Engineer: A tryptophan on the target sits against both the framework and CDR3 of this nanobody. The target is the lysozyme inhibitor LprI-like N-terminal domain-containing protein from Thioclava.

Target: MRWLMLALLPLTAAYPAAAQDLSVDPDTVHACLKDATGVLPDCIGDAAKACQSQPGGETTPGISACLQGEAQVWDDLLNAQYKGARARMLAQGGTDLADQLLEAQRAWIAFRDADCGLTYAVWGAGSIRTVMASDCYLHKTAQRALELRDLGNME

Starting nanobody: QVQLVESGGGMVQPGGSLRLSCAASGFTGGIIAQSWVRRAPGKGPEWVSTIFIHDDSTSYADSVKGRFTISRDNAKNTLYLQMNSLKPEDTALYYCATLYFEGSRLLVHWGQGTQVTVSS

The two are predicted to dock like this:
């Protein structure tokens, strides 16, 4: 079993094989990004919920793995939406406006990590803290991806 | 409407025992895990114990291991905390917390708490 470096996943002890085999359908997440109105749509978490219905998905490690899986798809979408938003900011206001977006994005990353780190700490030493922190990362990352999607796309 | 009702708190002498209960109702989307969390006078919340519903796996804070036992009666949908060998440091307001689904969203619901006082 190879270690994974955490961007979104914990550097792990070996999980049971069933939990490591769980998968999130990225098409569910892509549809949520494409079709949702606003930045807090009810479809956030749908891919994780479907993943948690698979064998092993209702176990403690499985619940966390499914949340982390959807969060990773949203993180990939966040990075794509950031690139799009930067291009729009360059077109509207040049490097000055694009650099303000970069500063906002760096501040947002620091906030997400600190706030979800607080969630992790509040739940103590129990494995529930990984579930709660994974849910925190999922929702913050999804919301930011949707905010970046909408940035500069005025009606 | 989800509800959690804690009971079983009270005053005991050091070395005594208490059993806390938390009756759950209205959780139609399914309960994932339940925890006990305590707040001592002048302190922030401290996690005590968790049980996961699917496999009954349990975990405990180091300060209570070997003295406290978390359990559930699934038929009554009731969470318990058996507290043995109680110490003055265990004096706190004890909360039941339930992690559950509302649609696809994971939520935590908190009870009102039950007071445990350990003193001579």
């Amino acid at each position: 079993m190879r270690w994974l470096m955490l961007a979104l996943l914990p550097l792990t002890a070996a999980y049971p094989a069933a939990a490591q085999d769980l998968s999130v359908d990225p098409d569910t997440v892509h549809a949520c990004l494409k079709d949702a109105t606003g930045v807090l749509p009810d479809c956030i978490g749908d891919a994780a919920k479907a993943c948690q219905s698979q064998p092993g998905g209702e176990t403690t490690p499985g619940i966390s793995a499914c949340l982390q899986g959807e969060a990773q798809v949203w993180d990939d979408l966040l990075n794509a939406q950031y690139k799009g938003a930067r291009a729009r900011m360059l077109a509207q206001g040049g490097t000055d406006l694009a650099d303000q977006l970069l500063e906002a994005q760096r501040a947002w990353i620091a906030f997400r990590d600190a706030d979800c780190g607080l969630t992790y700490a509040v739940w103590g030493a129990g494995s529930i803290r990984t579930v709660m922190a994974s849910d925190c990362y999922l929702h913050k990352t999804a919301q930011r991806a949707l905010e970046l999607r909408d940035l500069g796309n005025m009606e | 409407q989800v509800q959690l009702v804690e009971s079983g708190g009270g005053m005991v002498q050091p070395g005594g025992s208490l059993r806390l209960s938390c009756a759950a109702s209205g959780f139609t989307g399914g309960i994932i895990a339940q925890s006990w969390v305590r707040r001592a006078p002048g302190k922030g919340p401290e996690w005590v114990s968790t049980i996961f519903i699917h496999d009954d796996s349990t975990s405990y804070a180091d300060s209570v291991k070997g003295r406290f036992t978390i359990s559930r009666d699934n038929a009554k949908n009731t969470l318990y905390l058996q507290m043995n060998s109680l110490k003055p440091e265990d004096t706190a307001l004890y909360y039941c917390a339930t992690l559950y689904f509302e649609g696809s969203r994971l939520l935590v619901h908190w009870g009102q708490g039950t007071q445990v006082t350990v003193s001579s």

Analyst: Every structure and outcome here is computed, with no experimental confirmation. Numbering runs sequentially along each chain, not by an antibody scheme.

Engineer: Take Gly103Arg/Ser104Gln/Arg105Ser in CDR3. The Gly103 backbone hydrogen-bonds to target Lys49 and Ser104 to target Asp46, while Arg105 grazes target His139.

Analyst: The mutant underperforms the start in silico. It has no reliable placement, so disruption of those bonds is only a possibility.

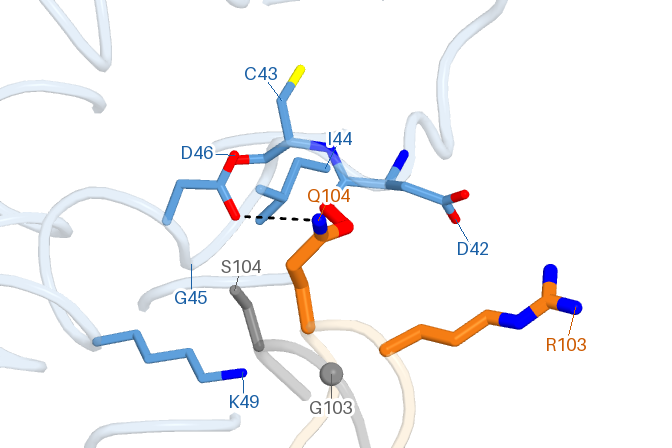
Ser104Gln/Gly103Arg near target Asp46 and Lys49, with old side chains gray, new ones orange and target residues blue. Each close-up shows one of several predicted models, with close polar atoms joined by dashes; the description keeps to bonds found in a majority of the models.

Engineer: And Leu99Asp/Val108Phe? In CDR3, Leu99 rests on target Ile128 and Met132, and Val108 on target Trp123 and Met132.

Analyst: Predicted affinity decreases, and the pose is uncertain. This hydrophobic patch may reject the charge, the added bulk or both.

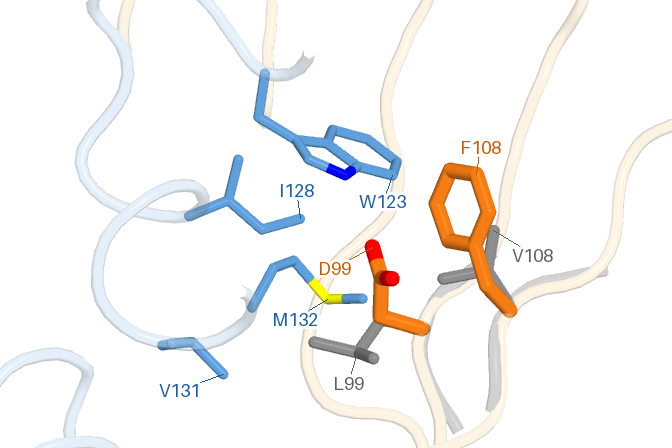
Val108Phe/Leu99Asp overlaid on the earlier pose, by target Trp123, Ile128 and Met132.

Engineer: What about Ala33Ser/Phe52Tyr/Ser104Arg? Ala33 in CDR1 brushes target Ile128, Phe52 in CDR2 lies against target Thr60 and Ile128, and Ser104 bonds to target Asp46.

Analyst: A predicted loss. Arginine might seem a natural partner for aspartate, but no dependable complex emerges to show such a pairing.

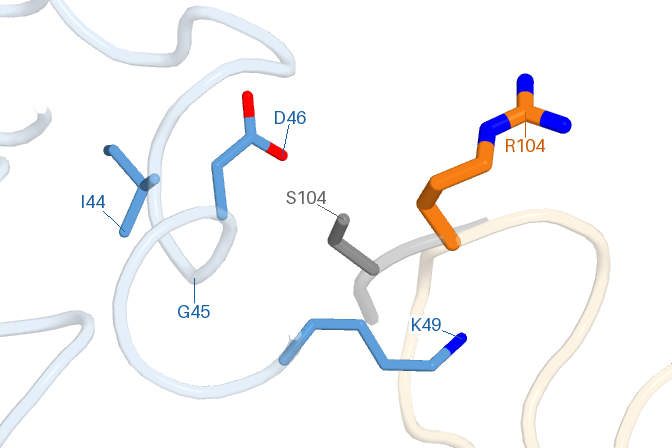
Ser104Arg overlaid on the earlier pose, near target Asp46 and Lys49.

Engineer: Ala97Leu/Arg105His changes CDR3 residues that only skim target Trp123 and His139, respectively.

Analyst: It is expected to hurt. The docking is unresolved, and those light contacts don't explain why.

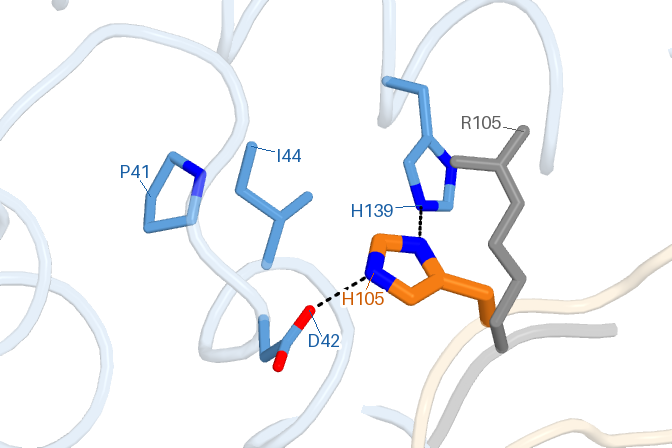
Arg105His beside target Asp42 and His139.

Engineer: How does Ser104Arg/Leu106Arg fare? Ser104 meets target Asp46, and Leu106 leans on target Asp135.

Analyst: It is computed to be unfavorable, without a trustworthy pose. Adding positive charge near acidic residues is apparently not enough.

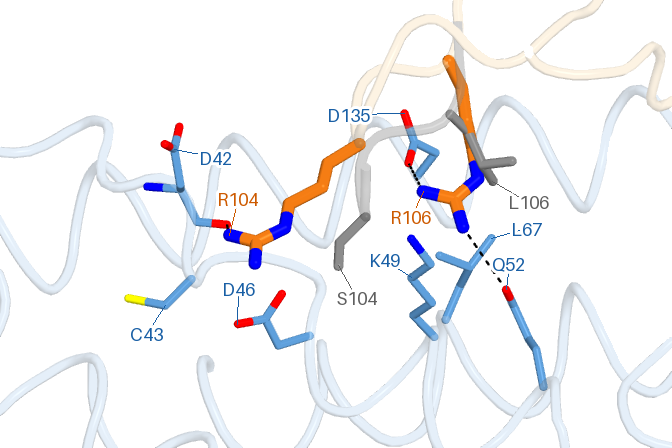
Ser104Arg/Leu106Arg near target Asp46, Lys49 and Asp135.

Engineer: Thr50Arg/Ser104Asp alters a CDR2 contact with target Ile128 and the bond to target Asp46.

Analyst: Predicted affinity falls, and the placement is unclear. Arginine may crowd the isoleucine, or the two aspartates may repel.

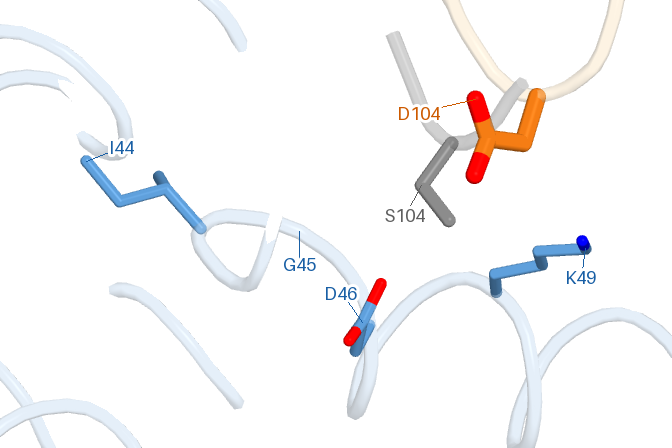
Ser104Asp beside target Asp46 and Lys49.

Engineer: Consider Ala33Ile/Ser59Asp/Ser104His. Ala33 grazes target Ile128, Ser59 in CDR2 skims target Gly126 and Ser127, and Ser104 bonds to target Asp46.

Analyst: It underperforms in silico, with no settled pose. Every mutant replacing Ser104 loses, suggesting that a small hydroxyl fits there, though each carries other edits.

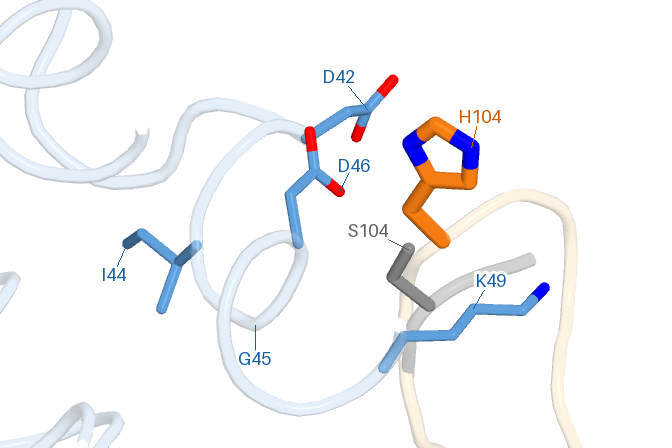
Ser104His near target Gly45 and Asp46.

Engineer: And Arg105Ser/Val108Ile? Arg105 brushes target His139, while Val108 sits against target Trp123 and Met132.

Analyst: This is a predicted loss, so the start remains the current lead. The geometry is too uncertain to suggest a cause.

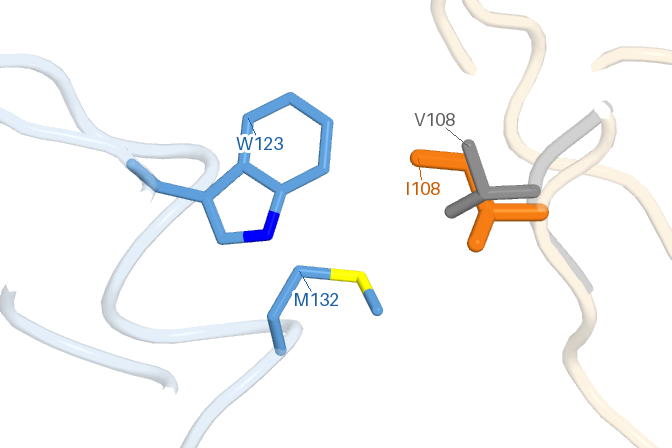
Val108Ile beside target Trp123 and Met132.

Engineer: What of Phe52Trp/Leu99Pro? Phe52 touches target Thr60 and Ile128, and Leu99 touches target Ile128 and Met132.

Analyst: Predicted affinity increases, making this the current lead. Trp52 hydrogen-bonds to target Thr60 and Ser127 and covers target Ile128 and Val131, while Pro99 keeps the Ile128 contact. Binder Ile32, Ser104 and Leu106 gain contacts with target Ile63, Gly45 and Met132, respectively, though binder Phe101 leaves target Lys49. The indole's bonding or a stiffer CDR3 could be responsible.

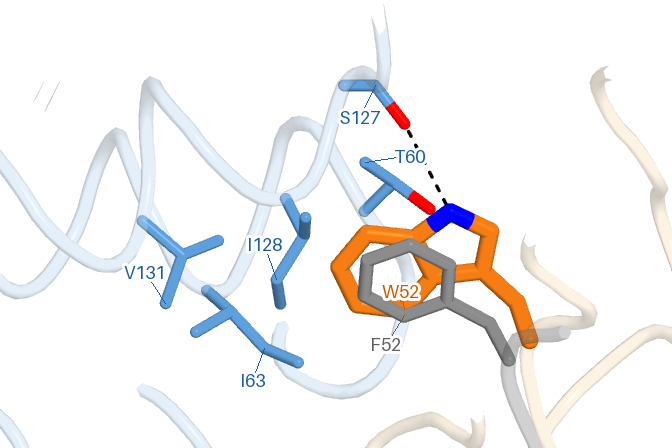
Phe52Trp among target Thr60, Ser127, Ile128 and Val131.

Engineer: From there, take Trp52Met/His54Asn/Phe101Trp. Trp52 has those contacts, His54 in CDR2 rests on target Glu58 and Thr59, and Phe101 in CDR3 on target Gln52 and Ile63.

Analyst: A large predicted gain makes it the current lead. Met52 lies against target Thr60 and Ile128, and Trp101 against target Lys49 and Gln52. Asn54 hydrogen-bonds to the target's Glu58 backbone and Thr60. Binder Ala33 settles onto target Ile128, while binder Ile32 and Val108 lose target Ile63 and Met132. The amide's bonds plausibly help, but no edit is isolated.

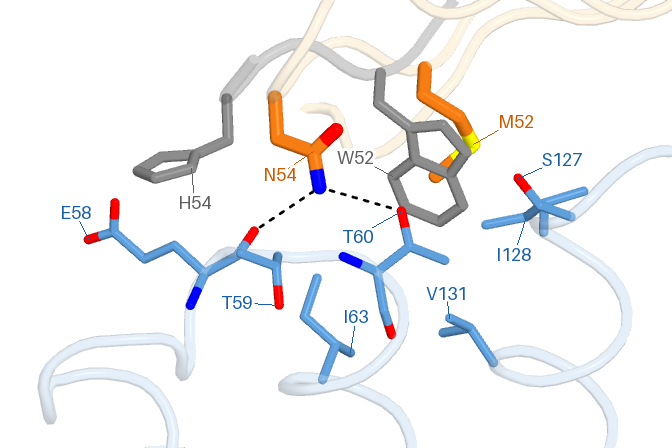
Trp52Met/His54Asn near target Glu58, Thr60 and Ile128.

Engineer: How about Thr50Asn/Ser59Met? Thr50 contacts target Ile128, and Ser59 just reaches target Gly126.

Analyst: Predicted affinity is essentially unchanged, and the current lead stays. Asn50 shifts to target Gly126, and Met59 lies along target Ala125 and Gly126. New packing on that loop may offset the lost isoleucine contact.

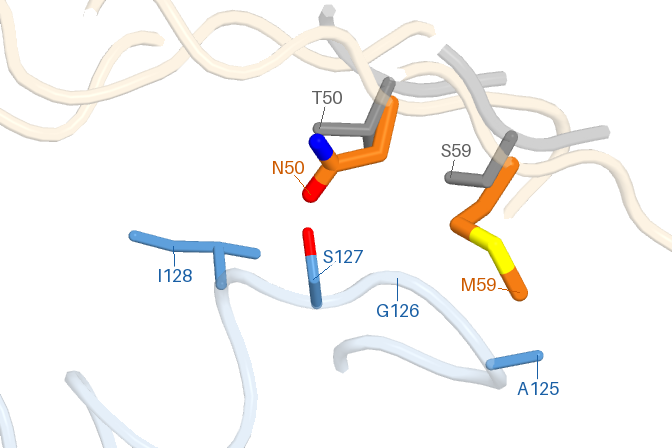
Ser59Met/Thr50Asn by target Ala125, Gly126 and Ile128.

Engineer: Ala33Tyr/Trp101Ile replaces the alanine against target Ile128 and the ring against target Lys49 and Gln52.

Analyst: It is expected to hurt badly, and no credible pose results. Tyrosine may not fit the alanine's space, or isoleucine may cover too little of the target helix.

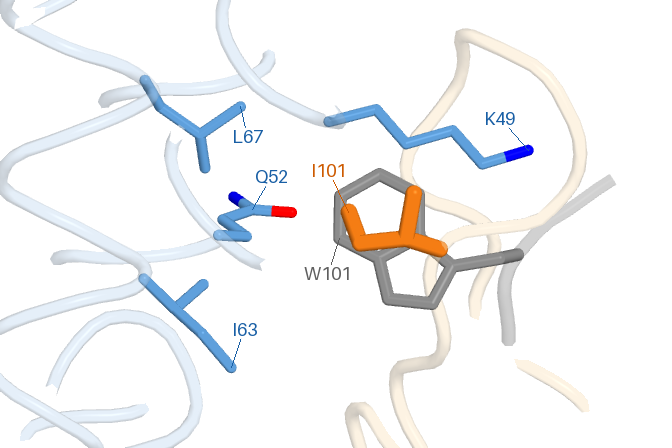
Trp101Ile near target Lys49, Gln52 and Ile63.

Engineer: And Met52Pro/Trp101Phe? Met52 touches target Thr60 and Ile128, and Trp101 touches target Lys49 and Gln52.

Analyst: This outperforms the current lead in silico and replaces it. Pro52 only grazes target Thr60 and Ser127, while Phe101 meets target Gln52 and Ile63. Binder Ile32 regains target Ile63. Binder Asn54 leans on target Glu58 but loses its bond to target Thr60, whose backbone now bonds to binder Asp55. Proline may help by shaping CDR2 for its neighbors, though the ring change could also contribute.

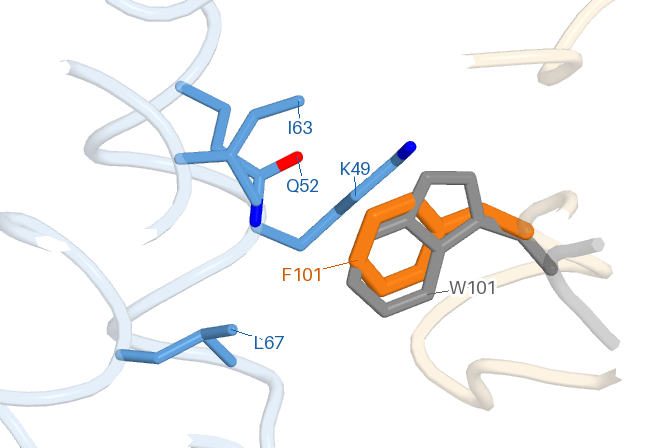
Trp101Phe beside target Lys49, Gln52 and Ile63.

Engineer: What does Asn54Asp/Ser59Asp do? Asn54 and Ser59 hydrogen-bond to the target backbone at Glu58 and Ala125, respectively.

Analyst: Predicted affinity decreases. Asp54 hardly reaches target Glu58, Asp59 rests on target Ala125 and Gly126 without the bond, and binder Asp55 loses its bonds to target Thr60. A charged aspartate side chain cannot donate hydrogen bonds, which may matter at both positions.

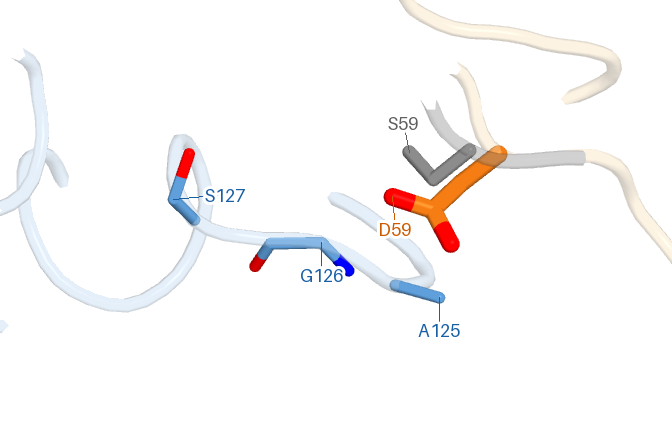
Ser59Asp by target Ala125, Gly126 and Ser127.

Engineer: Asn54Gly/Phe101Trp changes the amide bonded to target Glu58 and the ring on target Gln52 and Ile63.

Analyst: The pair is computed to be unfavorable. Gly54 merely skims target Glu58 and Thr59, and Trp101 lies on target Lys49 and Gln52. Since Trp101 also appears in an earlier gain, the missing amide seems the likelier cause.

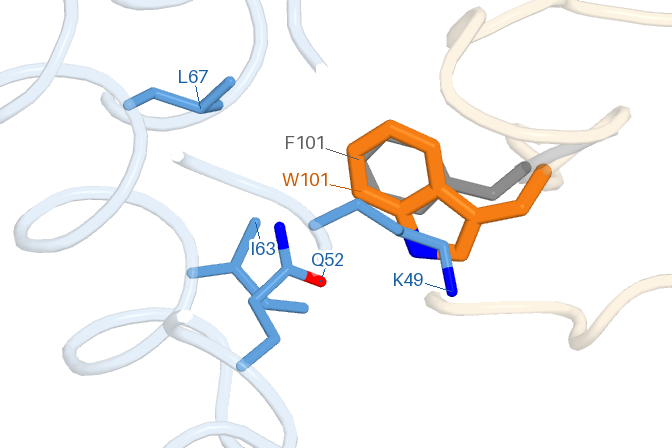
Phe101Trp near target Lys49, Gln52 and Ile63.

Engineer: Consider Pro52Gly/Asn54Tyr/Ala97Val. Pro52 brushes target Thr60 and Ser127, Asn54 bonds to target Glu58, and Ala97 grazes target Trp123.

Analyst: The predicted loss is large. Gly52 makes no lasting contact, Tyr54 touches target Glu58 without bonding, and binder Asp55 loses its bonds to target Thr60. Binder Val97 and Ser59 add packing against target Trp123 and Ala125, but a looser CDR2 may outweigh that.

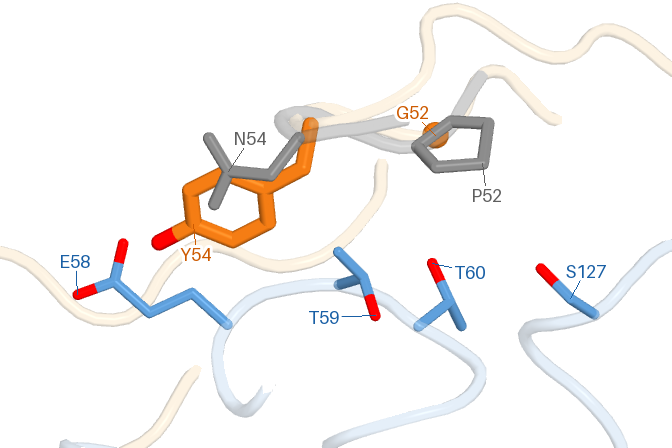
Asn54Tyr/Pro52Gly beside target Glu58, Thr60 and Ser127.

Engineer: And Thr50Ile/Arg105Asn? Thr50 sits against target Ile128, and in the current lead Arg105 forms a salt bridge with target Asp42.

Analyst: Predicted affinity drops sharply. Ile50 keeps the isoleucine contact, but Asn105 only brushes target His139, and binder Asn54 and Ser59 lose their bonds to the target backbone. The missing salt bridge, a displaced CDR2 or both could account for it.

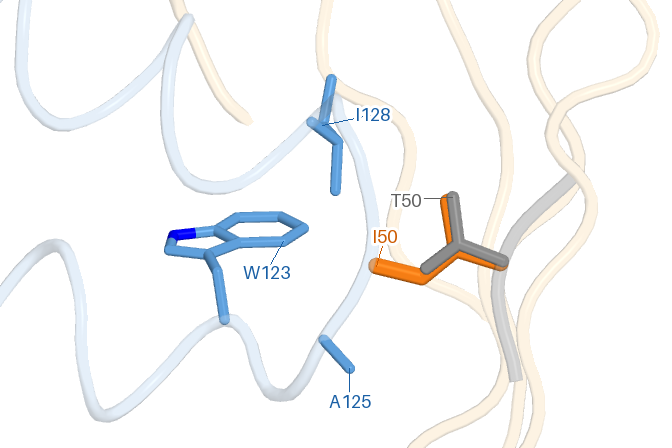
Thr50Ile near target Trp123, Ala125 and Ile128.

Engineer: Which design ranks highest overall?

Analyst: The one carrying Phe52Pro/His54Asn/Leu99Pro relative to the start, which it far outperforms in silico.

Its sequence: QVQLVESGGGMVQPGGSLRLSCAASGFTGGIIAQSWVRRAPGKGPEWVSTIPINDDSTSYADSVKGRFTISRDNAKNTLYLQMNSLKPEDTALYYCATPYFEGSRLLVHWGQGTQVTVSS

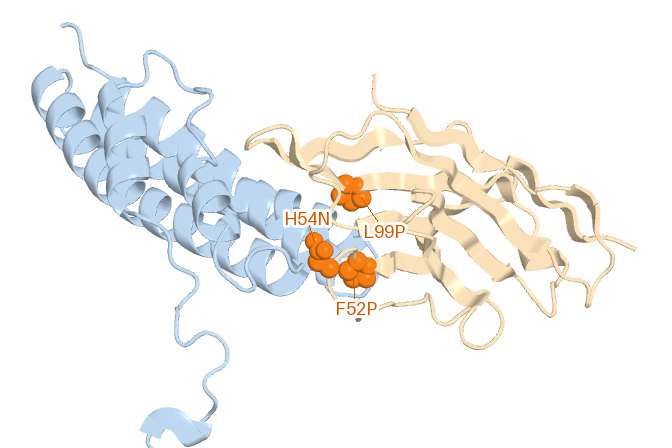
The final complex, with the target pale blue, the binder pale orange and side chains differing from the start as orange spheres.

Engineer: What does this target want from a binder?

Analyst: The predictions favor largely nonpolar cover for target Trp123, Ile128 and Met132, supplied by the binder's framework Trp47 and its smaller Ile32, Ala33, Thr50, Pro99, Leu106 and Val108. An aromatic ring at binder position 101 suits the surface around target Gln52.

Around that core, they favor specific polar partners. Binder Asn54 and Ser59 bond to the target backbone, while binder Asp55, Ser104 and Arg105 pair with target Thr60, Asp46 and Asp42, respectively. Prolines at binder positions 52 and 99 may hold the loops in shape.

On the binder, they disfavor charge at 50 or 99, bulk at 33, and giving up Asn54, Ser104 or Arg105. Every mutant combines edits, so each of these preferences remains an inference.